# A nanobody against the Bacillus cereus protein BCA_1617

The starting design is a nanobody that lays its three binding loops, the CDRs, across a mostly helical face of its target, the UPF0398 protein BCA_1617 from Bacillus cereus. All structures and binding changes here come from computational prediction, and none is measured.

Target sequence: MKVIAVTGYKPFELGIFKNDHPGVECIKKALRRKLTAFVEDGLEWVIISGQLGVELWAAEVVFEIQVEYPDLKLAVFTPFLEQEEGWKEDNREYYEFILSQADHVDSITKRKYESPEQFKLKNQFFIEKSDALLAVYDEEKPGSPKYIVEAAKKKGEIENYHSYFILFSDLQDIIEEEQWNNAE

Starting binder: EVQLVESGGGLVQPGRSLTLSCAASGFDFATSFMGWYRQAPGKQRELVAAIGRKGTYYIDSVRGRFTISRDNAKNSIYLQMNSLRPEDTALYYCARLSLSYWRGSEADYWGQGTQVTVSS

Co-folded model of the target and the binder:
């Protein structure tokens, strides 16, 4: 595969209300393992919509991987212009810095927010432009990723399109692994 | 050993300009994310501007007035500060940026700082 779309929960959906929450590093480690394996198998582009949470944490992981794999690229396709308008200053600054480092940035609808239809168009674009979906998402706990996951499943019924999941059990395995390593 | 050495600070009048410089050594400069931070008396250190391999970032209070740049051949970053205001008075630090800064982590390495004082 050459292009993967990354999605997942927003911070509040994970109960993450503090920026230094240890769950962030756990999620990043899981993303790093998956994305590095894909890069070793020929992945060239990660695409995200710029949503706070998993998507921006995945952008951080891409920048880390780019040190050893400089041909890996990040594209940000926002559903509408100025999606960060009205965000807390720290979150807006973080978002702007991430986008400034991306290899490509564009807006799908090329206008400010007008309706929920713009999110639907973003999901359709992501499924059409990518070869696979990587989601930090567990069906036992529905959340904002459910819509793009449903779109990916529908495409997978007709075409060779794969969805890869990082489940809560995968995150728990990482936590337990760290405890064993730190007991040394 | 990572070293970051700032220079170019001084006393200037409001509305004037300064250029800060930072010479870096001891790491792969060209692939690093770098930044300028500042700390006013009694305040927390804050990121002012950042530069990566591809782009730049500025906090709102300096956007349009300050310009960060880098010269990979000289292992250096610069901060051009125009239209200086009294509230820009601070100790300015060159730093290697940690991507976890926005999660409460500090930058990886700091210089010793250079004082900028904007006063009539």

Residues are numbered sequentially along each chain, not by an antibody scheme. At the centre of the interface, the binder's Phe33, Ala50, Tyr57, Leu99 and Trp102 gather around target Phe97. Charged groups lie around them: binder Lys54 pairs with target Asp103, and binder Arg103 with target Glu25 and Glu60. Each trial makes replacements in the best binder so far, called the parent.

## The CDR loops around target Phe97

Trial 1. Should we expect tyrosine in place of Lys54, valine in place of Trp102 and alanine in place of Arg103 to leave binding intact, or change it? The lysine and arginine form the salt bridges just described, and the tryptophan rests on target Tyr94 and Phe97.

Prediction: Change it, much for the worse. No reliable bound arrangement emerges. Losing salt bridges and a broad ring together is plausibly too much, though the blame cannot be divided.

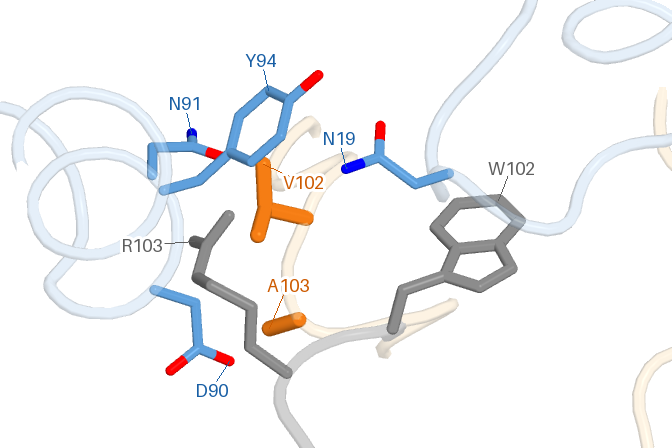
Valine in place of Trp102 and alanine in place of Arg103, with the parent overlaid on the new pose, old side chains gray, new ones orange, and target Asn19, Asp90, Asn91 and Tyr94 blue. Here and below, any dashes link polar atoms that lie close in one sampled model; the discussion ignores those that don't recur across predictions.

Trial 2. Does the binder gain or lose affinity with valine in place of Thr31, proline in place of Leu99 and serine in place of Arg103? Thr31 has no steady partner, Leu99 touches target Glu60, Phe63 and Phe97, and Arg103 leans on target Asn19 besides making its salt bridges.

Prediction: It loses affinity. Val31 reaches target Val67 and Ser103 hydrogen-bonds to target Glu60, but Pro99 sits on target Phe63 and Glu64. Neither it nor binder Ala50 now packs against target Phe97, and the salt bridge from binder Lys54 goes too. A loosened centre may explain the loss.

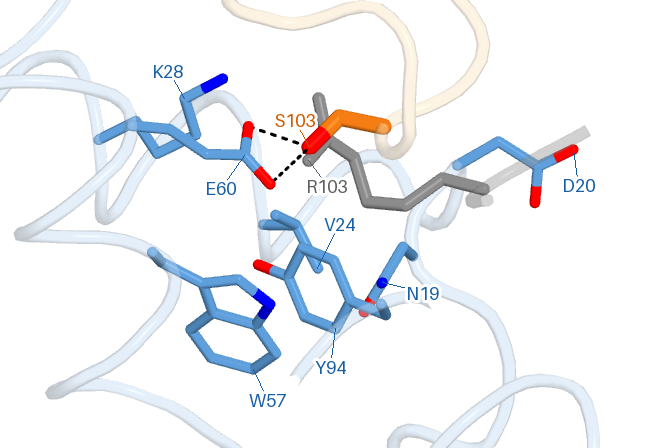
Serine in place of Arg103, with target residues including Asn19, Lys28 and Glu60.

Trial 3. Do threonine in place of Gly52, tyrosine in place of Ile59 and phenylalanine in place of Trp102 compromise binding? Gly52 only grazes target Gln101, as Ile59 does target Glu93, while Trp102 covers target Tyr94 and Phe97.

Prediction: Yes, binding is severely compromised. The binder cannot be placed with confidence, so contacts offer no explanation. Added bulk in CDR2 and the smaller ring in CDR3 are both suspects.

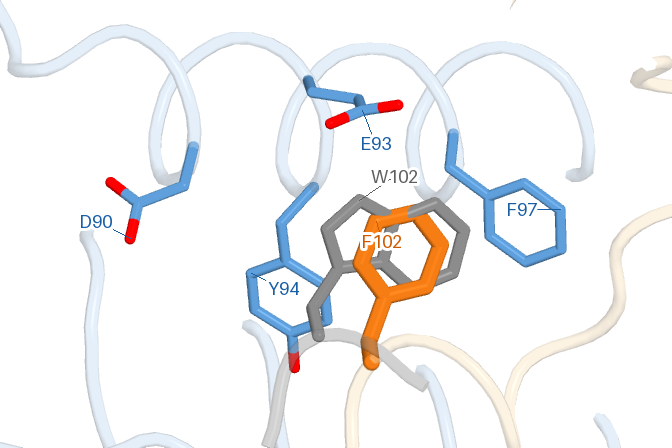
Phenylalanine in place of Trp102, with target Asp90, Glu93, Tyr94 and Phe97.

Trial 4. Does valine in place of Leu99 give the target a stronger partner than the parent? The leucine spans target Glu60, Phe63 and Phe97.

Prediction: No, a roughly equivalent one, and the parent stays. The shorter valine meets target Glu60 and Glu64 and leaves the aromatic rings. New hydrogen bonds may compensate, from binder Arg53 to the backbone of target Gln66 and from the backbone of binder Thr56 to target Ser100.

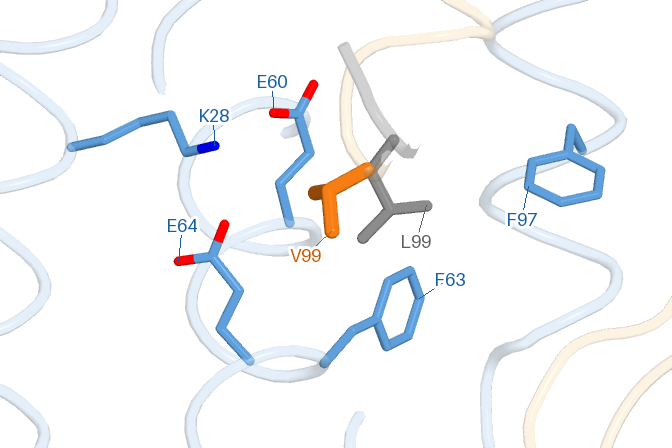
Valine in place of Leu99, with target Lys28, Glu60, Phe63, Glu64 and Phe97.

## Along the helix carrying target Asp90 and Glu93

Trial 5. Are phenylalanine in place of Tyr57, serine in place of Arg103 and serine in place of Gly104 harmful or helpful to the complex? Tyr57 lies along target Glu93, Glu96 and Phe97, hydrogen-bonding to the first. Arg103 has its salt bridges but sits near the like charge of target Lys28, and Gly104 makes no lasting contact.

Prediction: Helpful, by a wide margin, and this variant becomes the parent. Phe57 keeps the packing without the hydroxyl. Ser103 brushes target Asp90, to which Ser104 hydrogen-bonds through both backbone and side chain, and the backbones of binder Arg53 and Lys54 engage target Gln101. Small hydrogen-bond donors suit a carboxylate, and relief from charge repulsion may help, but no replacement earns the credit alone. Ser103, remember, also appears in the losing trial 2.

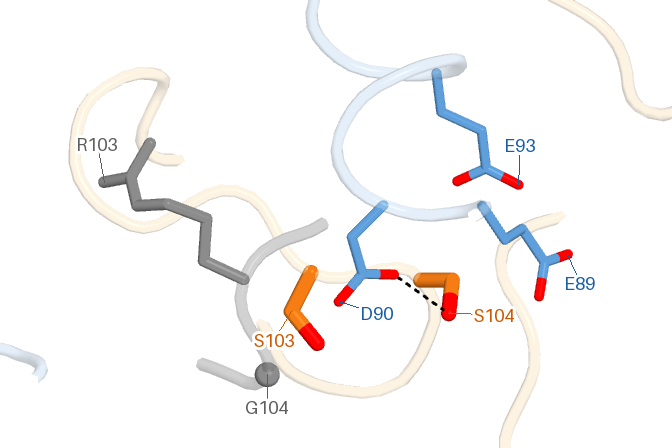
Serines in place of Arg103 and Gly104, with the parent overlaid on the new pose, beside target Glu89, Asp90 and Glu93.

Trial 6. Should we expect tyrosine in place of Trp102 to preserve binding, or change it? The tryptophan now lies against target Asp90, Glu93, Tyr94 and Phe97.

Prediction: Change it, greatly for the worse. This single replacement leaves no trustworthy pose. Being aromatic is apparently not enough, and the patch probably needs the breadth of tryptophan's fused rings.

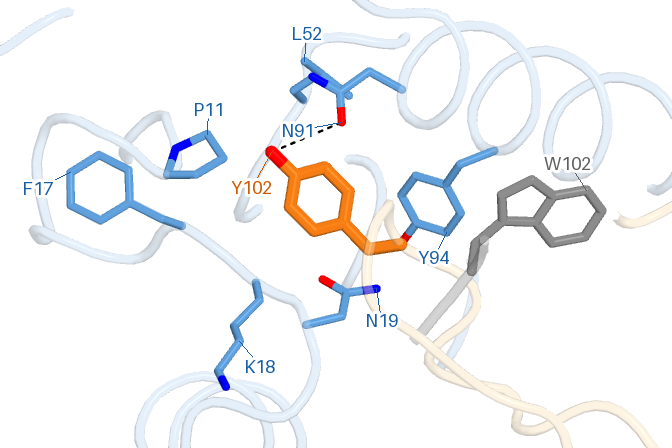
Tyrosine in place of Trp102, with target residues including Phe17, Asn19 and Tyr94.

## CDR2 and its surroundings

Trial 7. Is affinity gained or lost with aspartate in place of Tyr58? This tyrosine has no consistent contact with the target.

Prediction: It is gained, slightly, and Asp58 is carried forward. The aspartate finds no partner either, while binder Phe33 loses touch with target Gln101 and binder Ser100 loses its hydrogen bond to target Glu60. The contacts do not explain the gain.

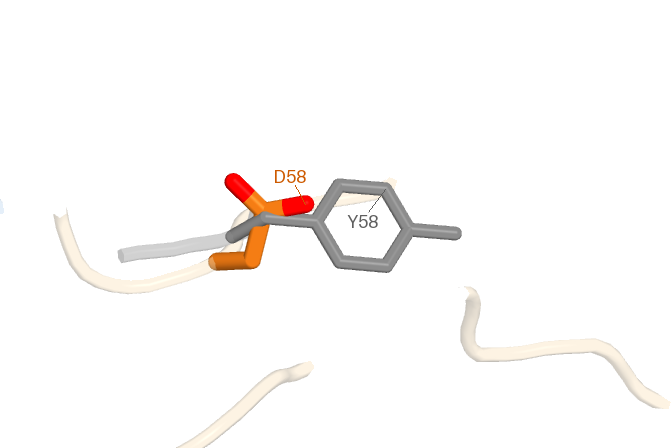
Aspartate in place of Tyr58, with no target residue near enough to draw.

Trial 8. Is binding compromised by threonine in place of Lys54, asparagine in place of Thr56 and aspartate in place of Ser103? Lys54 holds target Gln101 and Asp103, Thr56 skims target Ser100 and Gln101, and Ser103 rests on target Asp90.

Prediction: Yes, heavily, and no convincing complex forms. Removing a positive charge and adding a negative one probably suits this acidic surface poorly, though the effects cannot be separated.

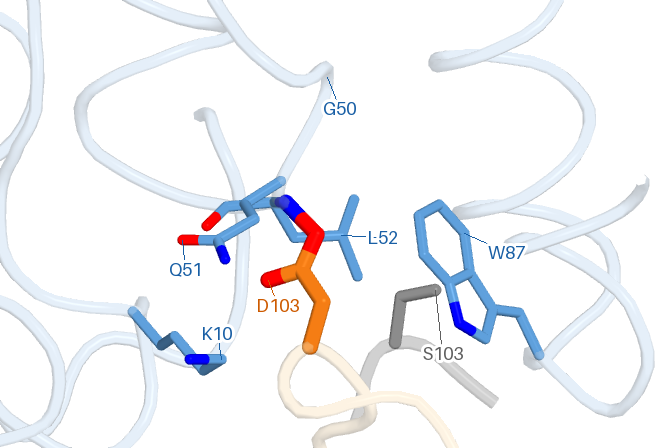
Aspartate in place of Ser103, with the parent overlaid on the new pose, near target residues including Lys10, Gln51 and Trp87.

Trial 9. Does asparagine in place of Lys54 make the binder a stronger partner? The lysine packs against target Gln101 and Asp103, with a backbone hydrogen bond to the former and a salt bridge to the latter.

Prediction: No, a far weaker one. Asn54 still packs against and hydrogen-bonds to target Gln101, but the salt bridge is gone. Elsewhere, binder Leu99 slips off target Glu60 and Phe97, and binder Asp60 nears the like charge of target Glu96. The lysine's charge and reach seem to help position the whole binder.

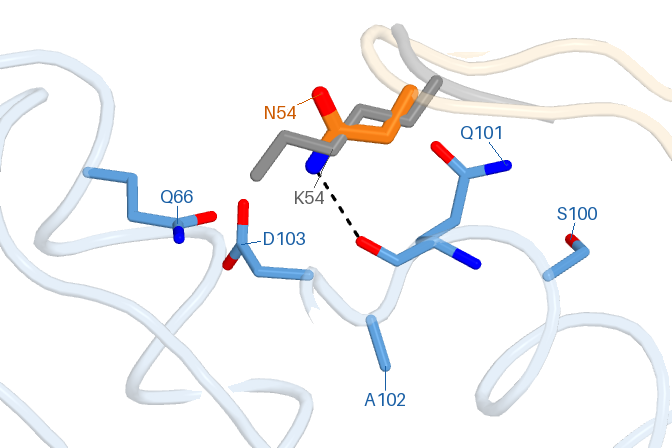
Asparagine in place of Lys54, with target residues including Gln101 and Asp103.

## The patch around target Phe63 and Val67

Trial 10. Do valine in place of Thr31, asparagine in place of Arg53 and proline in place of Tyr101 harm or help the complex? Thr31 now touches target Val67, and Tyr101 target Asp20. Arg53 hydrogen-bonds to the backbone of target Phe63 and, through its own backbone, to target Gln101.

Prediction: They harm it greatly, leaving the binder's position uncertain. Asparagine may fall short of the arginine's reach, or proline may distort CDR3.

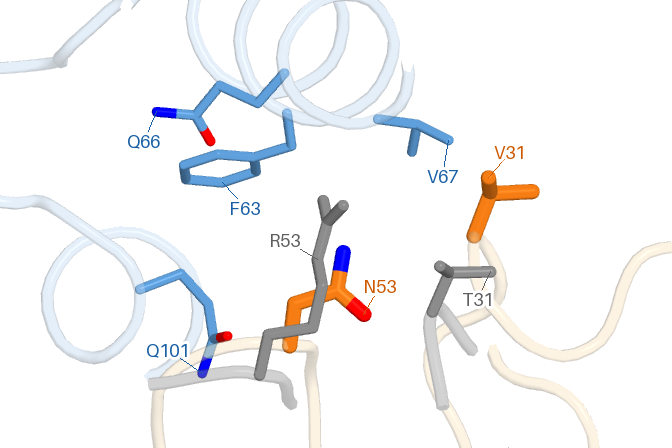
Asparagine in place of Arg53 and valine in place of Thr31, with target Phe63, Gln66, Val67 and Gln101.

Trial 11. Should binding hold or change with valine in place of Ala50, tryptophan in place of Leu99 and histidine in place of Ser100? Ala50 and Leu99 both touch target Phe97, and the leucine also meets target Glu60 and Phe63. Binder Ser100 hydrogen-bonds to target Glu25 and, backbone to backbone, to target Asp20.

Prediction: It changes, sharply for the worse, with no dependable pose. Every new side chain is larger, so crowding is a reasonable guess.

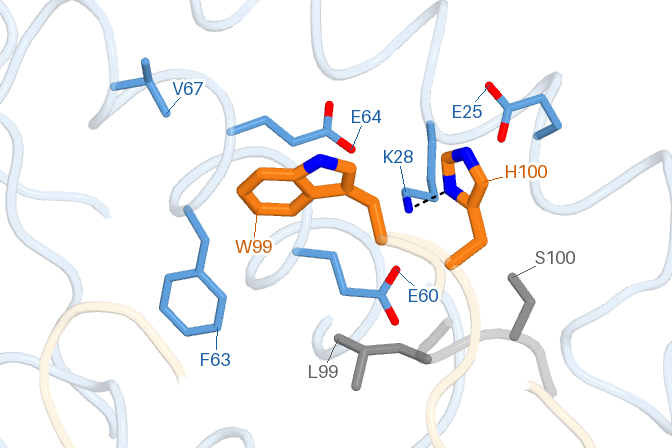
Tryptophan in place of Leu99 and histidine in place of Ser100, with the parent overlaid on the new pose, near target residues including Glu25, Glu60 and Phe63.

Trial 12. Does the variant with isoleucine in place of Phe33 gain or lose affinity? The phenylalanine bridges target Phe63 and Phe97.

Prediction: It probably loses affinity, and the parent stays. Ile33 keeps only target Phe97, although binder Leu99 picks up target Tyr94 and Ile98. A flat ring may span the aromatic pair better than a branched chain.

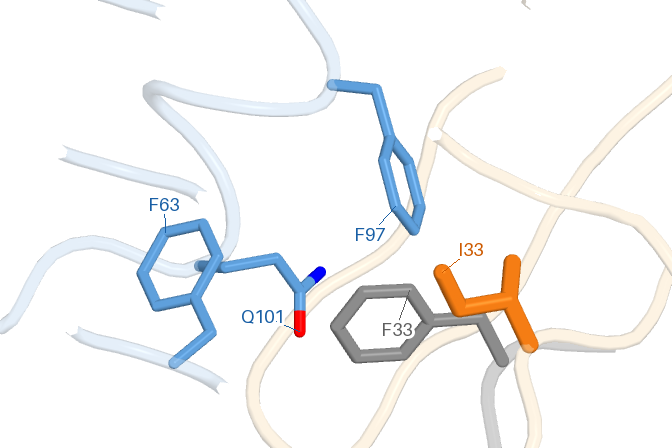
Isoleucine in place of Phe33, with target Phe63, Phe97 and Gln101.

## The aromatic centre and the base of CDR3

Trial 13. Do threonine in place of Gly52, alanine in place of Phe57 and tyrosine in place of Trp102 compromise binding? Gly52 lightly meets target Phe97 and Gln101. Phe57 covers target Glu93, Glu96 and Phe97, and Trp102 covers target Glu93, Tyr94 and Phe97.

Prediction: Yes, badly, and the binder finds no credible seat. Tyr102 alone has this effect in trial 6, so we learn little about its companions.

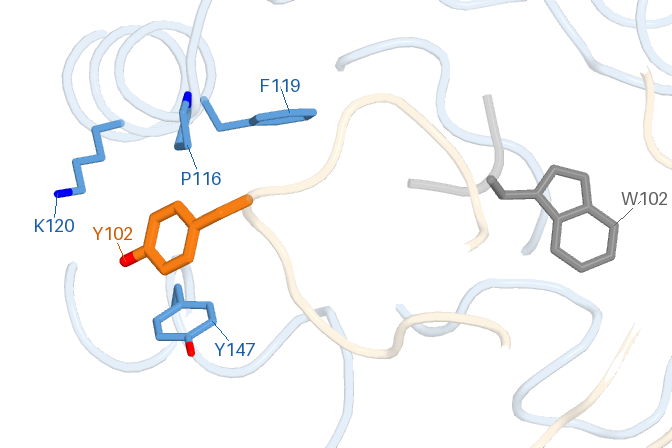
Tyrosine in place of Trp102, with the parent overlaid on the new pose, near target Pro116, Phe119, Lys120 and Tyr147.

Trial 14. Does asparagine in place of Ser98 give the target a stronger partner? The serine makes no steady contact across the interface.

Prediction: Yes, a stronger partner, and Asn98 is kept. It has no steady target contact either, but binder Ser100 regains its hydrogen bond to target Glu60. The benefit may be indirect, through the shape of CDR3.

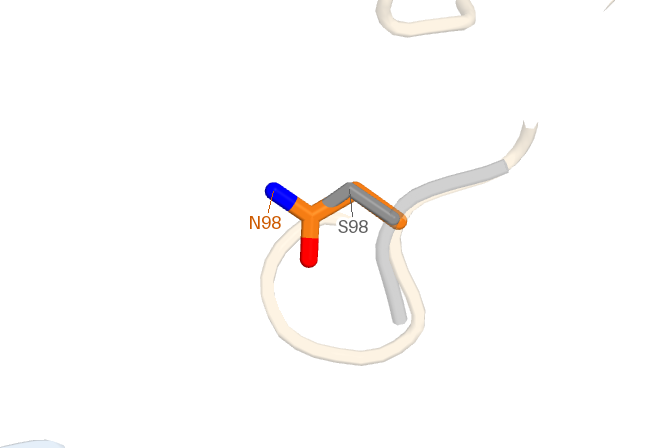
Asparagine in place of Ser98, with no target residue close enough to show.

## The whole interface

The best design overall comes from trial 14 and is predicted to bind far better than the start. It carries phenylalanine in place of Tyr57, aspartate in place of Tyr58, asparagine in place of Ser98, and serines in place of Arg103 and Gly104.

Final binder: EVQLVESGGGLVQPGRSLTLSCAASGFDFATSFMGWYRQAPGKQRELVAAIGRKGTFDIDSVRGRFTISRDNAKNSIYLQMNSLRPEDTALYYCARLNLSYWSSSEADYWGQGTQVTVSS

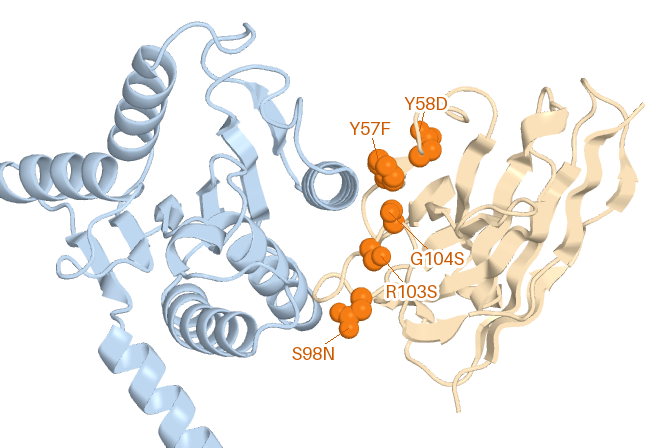
The final complex, with the target pale blue, the binder pale orange and the side chains that differ from the start as orange spheres.

What, then, does this target want? The predictions favor a close hydrophobic fit around target Phe97, with tryptophan at binder position 102 and probably phenylalanine at 33. Binder Ala50, Phe57 and Leu99 complete that cluster, and valine is tolerated at 99 in the starting design.

Around the centre, they favor lysine at binder position 54 facing target Asp103, with the CDR2 backbone bonded to target Gln101. Small polar residues at binder positions 103 and 104 appear to suit target Asp90, though their gain is seen only together with Phe57. Binder Asn98 and, slightly, Asp58 help without steady contact.

The predictions argue most directly against tyrosine at binder position 102 and asparagine at 54. More tentatively, since these replacements come only in combinations, they discourage extra bulk at 50, 52 and 99, proline in CDR3, and a negative charge facing target Asp90.